User: A phenylalanine sits out on a loop of this target, the SUF system NifU family Fe-S cluster assembly protein from an Erysipelotrichia bacterium. How does a nanobody meet it?

Target: MHTIKDNPILKREIMMDHYESPRNFQLSNDSFYRQIHVYSQSCQDDIHLQILINKDIIEDVRFEGKACVIATAATSIMTELIKGCSIKQANEIIENYFAMINQKEYDENLLKEAVALETIGKQANRISCATLSWNGLKELLNENEKKQSESNKN

Starting nanobody: QVQLQESGGGLVQPGGSLRLSCTASESILNIVVMGWYRQISGKERELVARIFGKSGNTDYSDSVKGRFTITRDNTKNTVYLQMNSLKRGDTAVYYCNALIELNRPLLDIWGQGTQVTVSS

Folding the sequences together gives this model.
Amino acid sequence: MHTIKDNPILKREIMMDHYESPRNFQLSNDSFYRQIHVYSQSCQDDIHLQILINKDIIEDVRFEGKACVIATAATSIMTELIKGCSIKQANEIIENYFAMINQKEYDENLLKEAVALETIGKQANRISCATLSWNGLKELLNENEKKQSESNKN
Amino acid sequence: QVQLQESGGGLVQPGGSLRLSCTASESILNIVVMGWYRQISGKERELVARIFGKSGNTDYSDSVKGRFTITRDNTKNTVYLQMNSLKRGDTAVYYCNALIELNRPLLDIWGQGTQVTVSS
């Protein structure tokens, strides 16, 4: 069994699968979802991202929009990877994803299918596409933590 | 097409109990969240209780905490709302709601509602 890291054909297959059949590719109308709109001027990608969090658990992650192959696949993979995680686990995954994109050491067992995007970090003109939705996720998690901190203050 | 069927509503005296049930018409592969809302006459529909699919965590409105309990029976695709210590202010139409992933798009499904009346 080959790892994703060592298999360029598998990396391409994973990216195309997530592009052609994106997971969680539908926003919810439920008012309990938090939403962010992210776009990249360089890639002209336009993505709306949603999370549903209850008591530190990310219960659902969704997205819609128009984006290139890399941005769509990166987002689709991200939604599958963090769904069901605690906020702490999600932050660890985010750290490892950005480490991978920046050509530093990372834990491939944490990133699973996201390893398919490893070589995009070597293509400076495509890094923004690969990180757009991941930056949106960081923003949503930071906003959630600030809200919880504010409501707990007396 | 998935449909939600509610049962268990009715007339009860203050301090009494009722148990609502909500059953999905088909096997549900993935429930994101399922629960109960109510509409008190003259007011907007409000959350009562919900249970989350991934964590099993529950969430309650402040007005029902300690009196109502939501539970799920995955073998019957059914969610229950045990309503204890009912008050006249609990009189409302209660709606079951489910946010569900089938192999395709996310579905936001509502039941037809069941009347709960707390009156002497």

Advisor: That is target F32, and the nanobody's framework L47 and CDR2 R50 rest against it. Numbering runs sequentially along each chain, without an antibody scheme. Every structure and change in binding here is computed, not measured. Each variant is compared with the template, the best design so far.

User: Sort the nanobody mutation V33R by its prediction: stronger binder, weaker binder, or no change.

Advisor: Weaker binder, as predicted. V33, in CDR1, only grazes target D30. Arginine could in principle pair with that acid, but the variant has no reliable pose, so perhaps the long side chain lacks room.

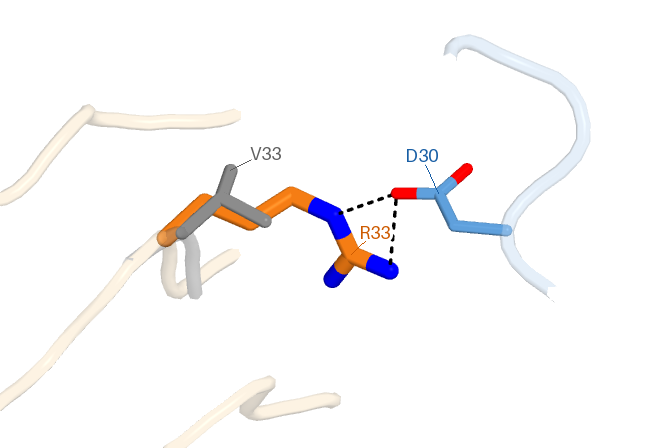
V33R beside target D30, with the old side chain gray, the new one orange and target residues blue. The close-ups each come from a single predicted structure, whose polar contacts are dashed; the text follows the consensus of the predictions, so the two can differ.

User: If we swap in L106T, does the nanobody hold on any differently?

Advisor: Yes, it is predicted to lose much of its hold. L106, in CDR3, lies against target Q26, S28 and R62, and its backbone hydrogen-bonds to Q26. No dependable pose emerges with threonine, which is shorter and branches at the beta carbon, right beside the backbone. It may fit this spot poorly.

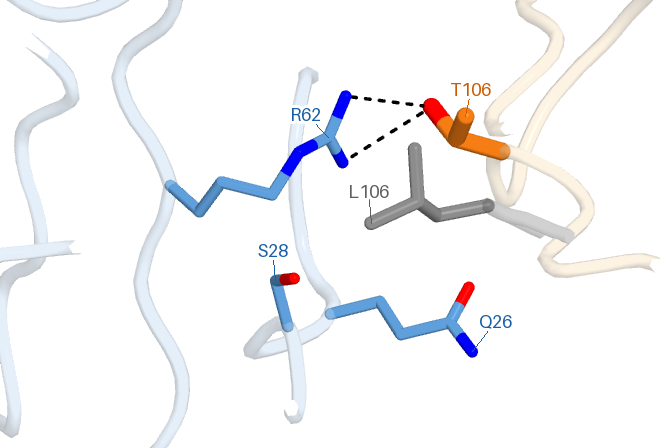
L106T with target Q26, S28 and R62.

User: What's N57R likely to do to binding?

Advisor: Likely diminish it sharply. N57, in CDR2, skims target N54, K55, I57 and E59. The arginine variant cannot be placed with confidence, and its extra length is a plausible cause.

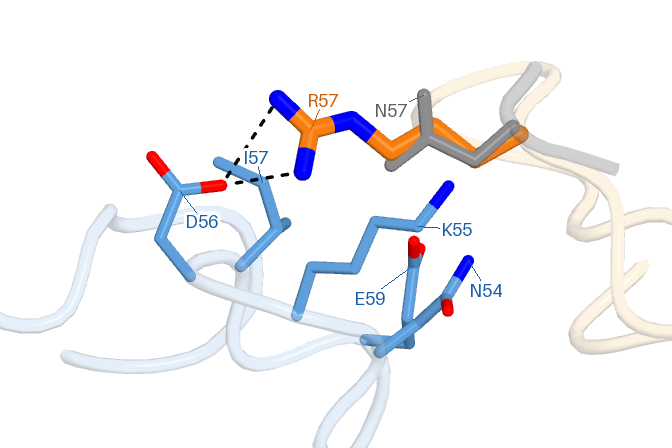
N57R with target N54, K55, D56, I57 and E59.

User: Is F52K likely to be harmful?

Advisor: Yes, likely very harmful. The CDR2 ring of F52 covers target L52, N54 and E59. Lysine offers a charge for E59 but gives up that broad nonpolar face, which may be why no convincing pose remains.

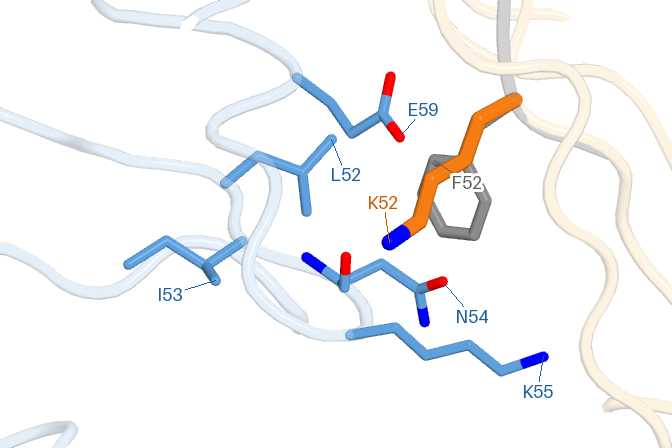
F52K laid onto the template's pose, with target L52, I53, N54, K55 and E59.

User: Which bin for S55G: stronger, weaker, or no change?

Advisor: A predicted weaker binder. S55, in CDR2, touches target I57 and hydrogen-bonds to target E59 through both backbone and side chain. Glycine has no hydroxyl and makes loops more flexible. Either could account for the variant's uncertain pose.

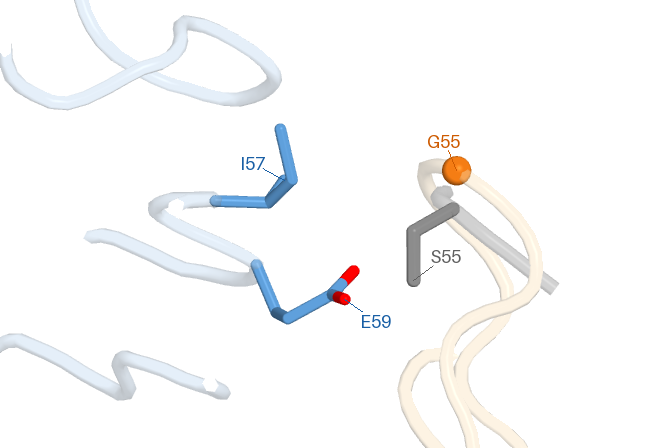
S55G with target I57 and E59.

User: Does swapping in V32L change the hold?

Advisor: Yes, the predicted hold is far weaker. V32, in CDR1, sits against target D60, while the leucine variant has no trustworthy pose. Both residues are hydrophobic, so shape is the suspect: leucine branches one carbon farther out.

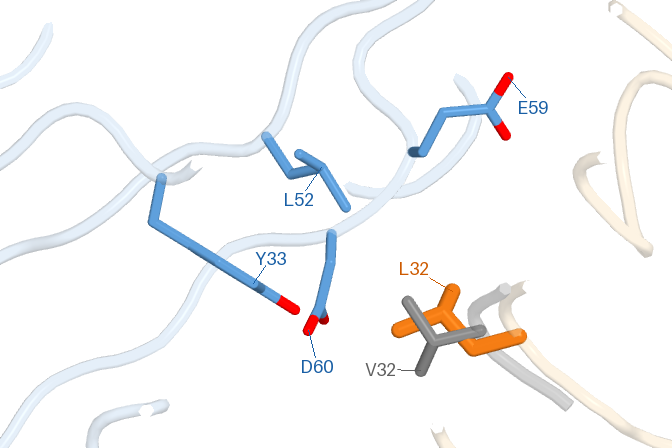
V32L with target Y33, L52, E59 and D60.

User: What should we expect from L99V?

Advisor: Likely much weaker binding. L99, in CDR3, leans on the ring of target Y33. Valine may be too short to reach the target, though without a reliable pose that stays an inference.

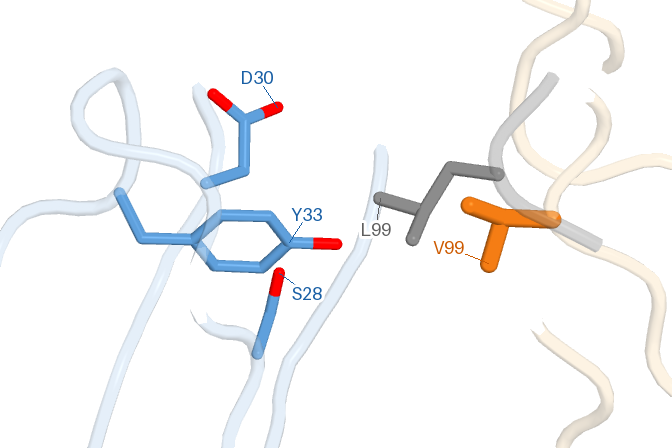
L99V with target S28, D30 and Y33.

User: Is L106I likely to hurt?

Advisor: Yes, likely a great deal. Leucine's fit against target Q26, S28 and R62 gives way to an unresolved pose. Isoleucine matches leucine in size but shares threonine's beta branch, which suggests this position dislikes bulk near the backbone.

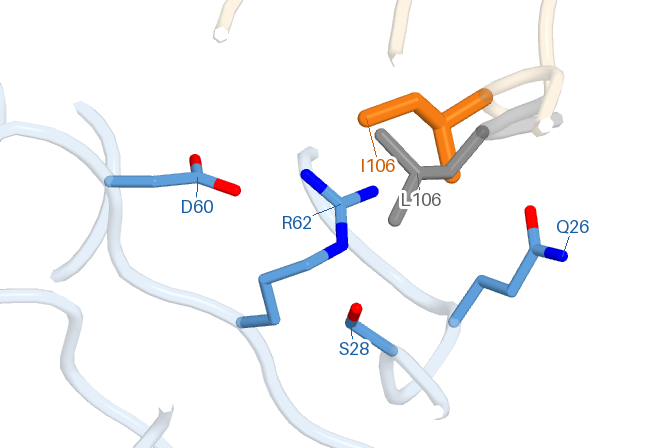
L106I with target Q26, S28, D60 and R62.

User: Sort V32I: stronger, weaker, or no change?

Advisor: Stronger binder, by prediction, and it becomes the template. Isoleucine rests on target D60 just as valine does, so no new partner explains the gain. Unlike leucine, it keeps valine's beta branch, and its added carbon may fill the space more snugly.

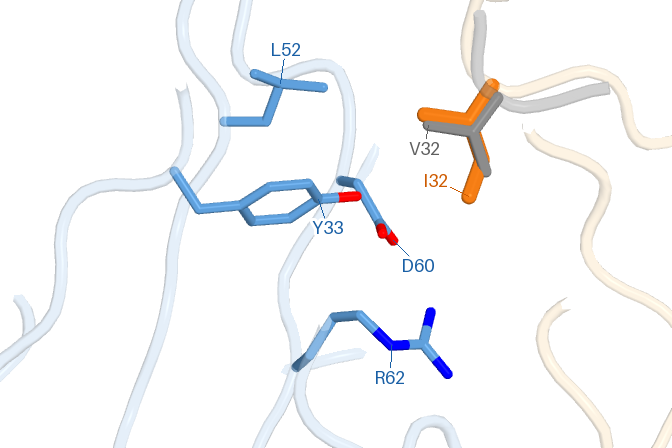
V32I with target Y33, L52, D60 and R62.

User: With R104Y swapped in, does it hold on differently?

Advisor: Yes, it is expected to lose hold. R104, in CDR3, brushes target P22 and Q26, and tyrosine brushes only Q26. Such faint contacts say little about the cause.

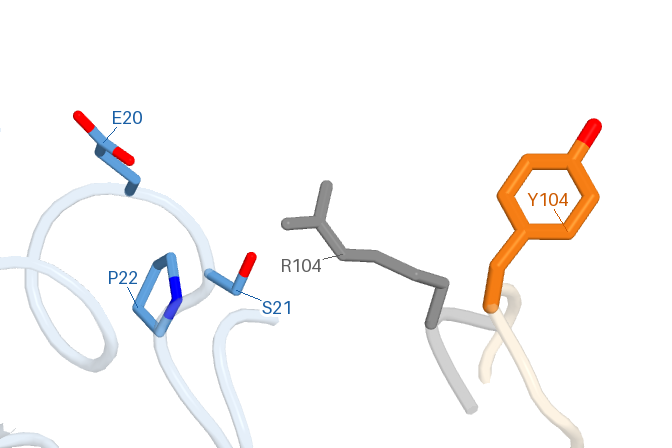
R104Y with target E20, S21 and P22.

User: What's S55I likely to do?

Advisor: Likely diminish binding. Isoleucine keeps serine's contact with target I57 but loses both hydrogen bonds to target E59. Together with the glycine result, this points to the hydroxyl as what matters.

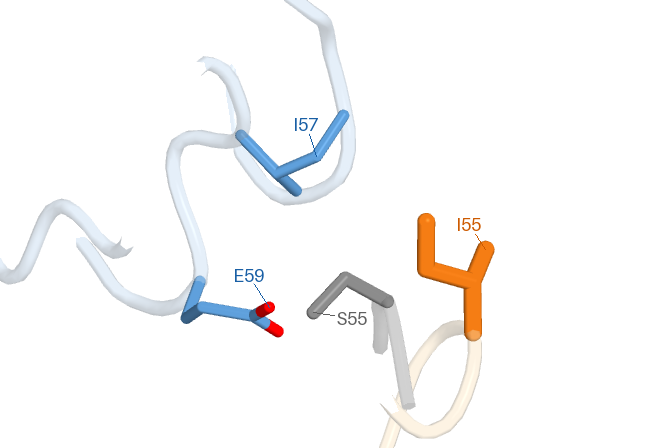
S55I with target I57 and E59.

User: Is P105E likely to be harmful?

Advisor: No, likely beneficial, so it joins V32I in the template. Proline and glutamate alike only graze target Q26 from CDR3, and the differences appear elsewhere. Nanobody R104 now hydrogen-bonds to the backbone of target S21 and lies against target R23, despite their like charges. Nanobody E101 no longer sits close to the like charge of target D60. Removing the rigid proline may let the loop settle differently.

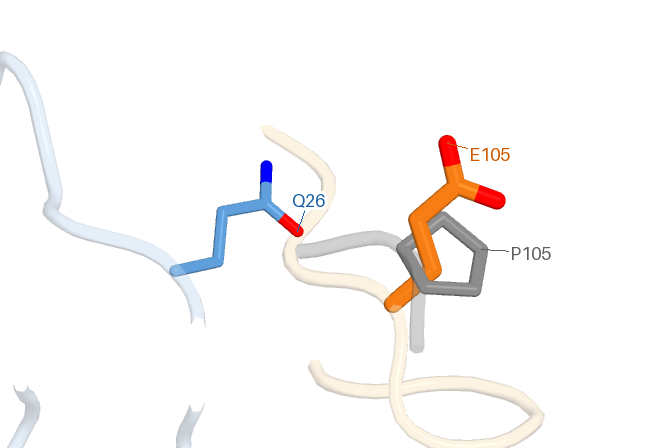
P105E with target Q26.

User: Into which bin does L106Y go?

Advisor: A predicted stronger binder, and the mutation is carried forward. Tyrosine keeps leucine's contacts with target Q26, S28 and R62, trading the backbone hydrogen bond to Q26 for a side-chain one to S28. Like leucine, it has no beta branch, and its hydroxyl plausibly suits these polar neighbors.

Other contacts shift too. Nanobody L99 goes from target Y33 to D30, nanobody K54 stops resting on target K83, and nanobody R104 loses its bond to target S21, so that bond seems dispensable.

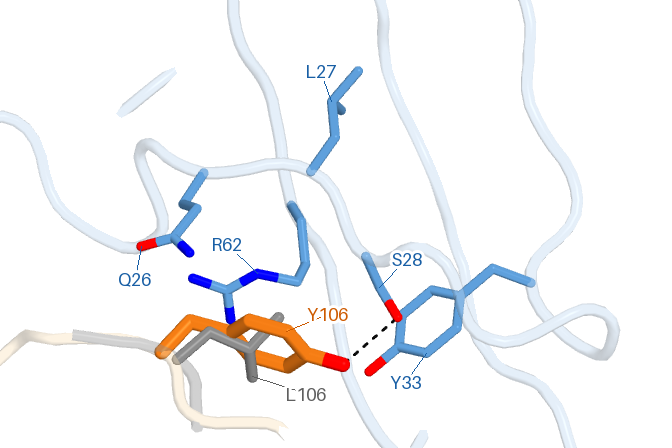
L106Y with target Q26, L27, S28, Y33 and R62.

User: If we swap in N57Q, is the hold any different?

Advisor: Yes, it is predicted to loosen. Asparagine lightly touches target N54, K55 and I57, whereas glutamine forms a hydrogen bond to N54. However, the template's salt bridge between nanobody R50 and target D30 disappears. As with arginine, extra length may disturb how CDR2 sits, here costing more than the new bond returns.

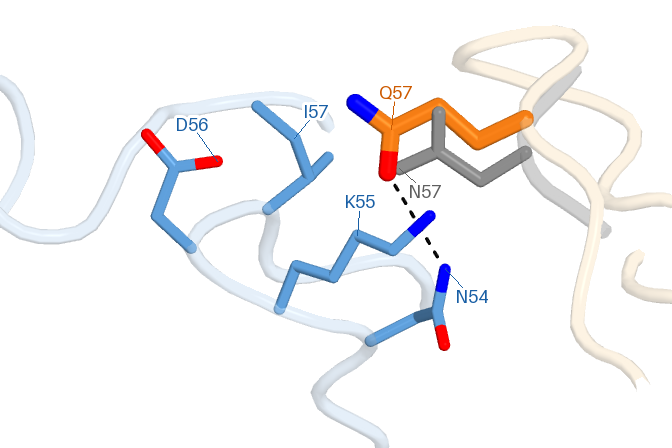
N57Q with target N54, K55, D56 and I57.

User: What's I32M likely to do to binding?

Advisor: Likely diminish it greatly. Isoleucine sits against target D60, but the methionine variant finds no credible pose. Methionine, like leucine, lacks a beta branch, which supports the idea that this position needs one.

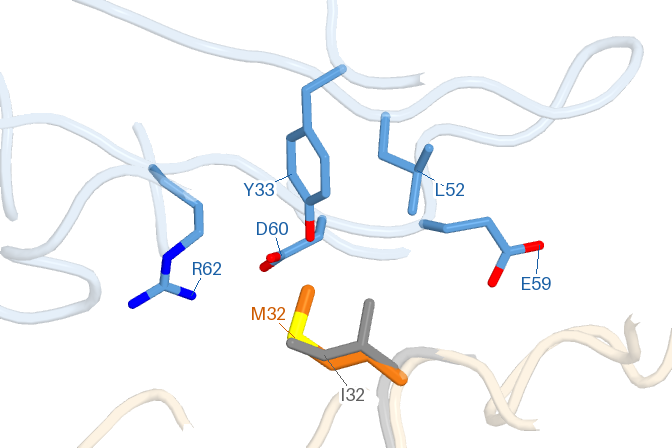
I32M laid onto the template's pose, with target Y33, L52, E59, D60 and R62.

User: Which design comes out best overall?

Advisor: The one carrying V32I, P105E and L106Y. It is predicted to bind far better than the starting nanobody, though its modelled interface is only moderately certain.

Final nanobody: QVQLQESGGGLVQPGGSLRLSCTASESILNIIVMGWYRQISGKERELVARIFGKSGNTDYSDSVKGRFTITRDNTKNTVYLQMNSLKRGDTAVYYCNALIELNREYLDIWGQGTQVTVSS

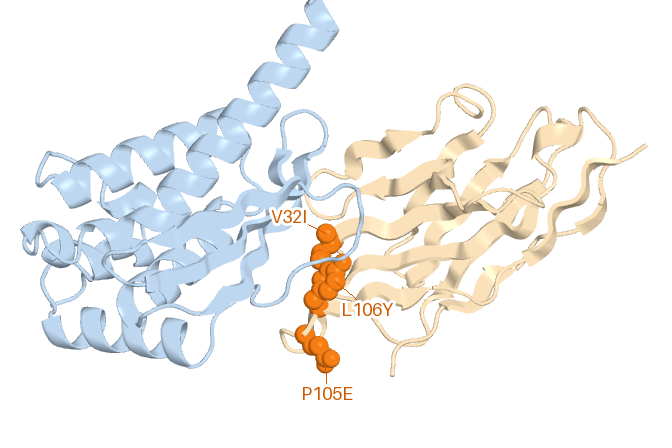
The whole final complex, with the target pale blue, the nanobody pale orange and the side chains that differ from the start as orange spheres.

User: So what does this target want from a binder?

Advisor: On the target's strands, the predictions favor an aromatic ring at nanobody position 52 to cover L52, N54 and E59, and a serine at 55 to hydrogen-bond to E59. Against target D60, they favor a beta-branched hydrophobic residue at 32, with isoleucine ahead of valine.

Along the target's loop, they favor tyrosine at nanobody 106, meeting Q26 and S28 as well as strand residue R62. They also prefer leucine to valine at 99, arginine to tyrosine at 104, and glutamate to proline at 105, the last probably through loop shape.

Other nanobody residues contribute contacts but go untested. L47 and R50 flank target F32, R50 pairs with target D30, K54 meets target E59 and G84, and E101 forms salt bridges with target R62 and K83.

The predictions argue against beta branching at nanobody 106, leucine or methionine at 32, losing the hydroxyl at 55, and longer side chains at 57. They also disfavor arginine at 33 and lysine at 52, even though each has a target acid nearby.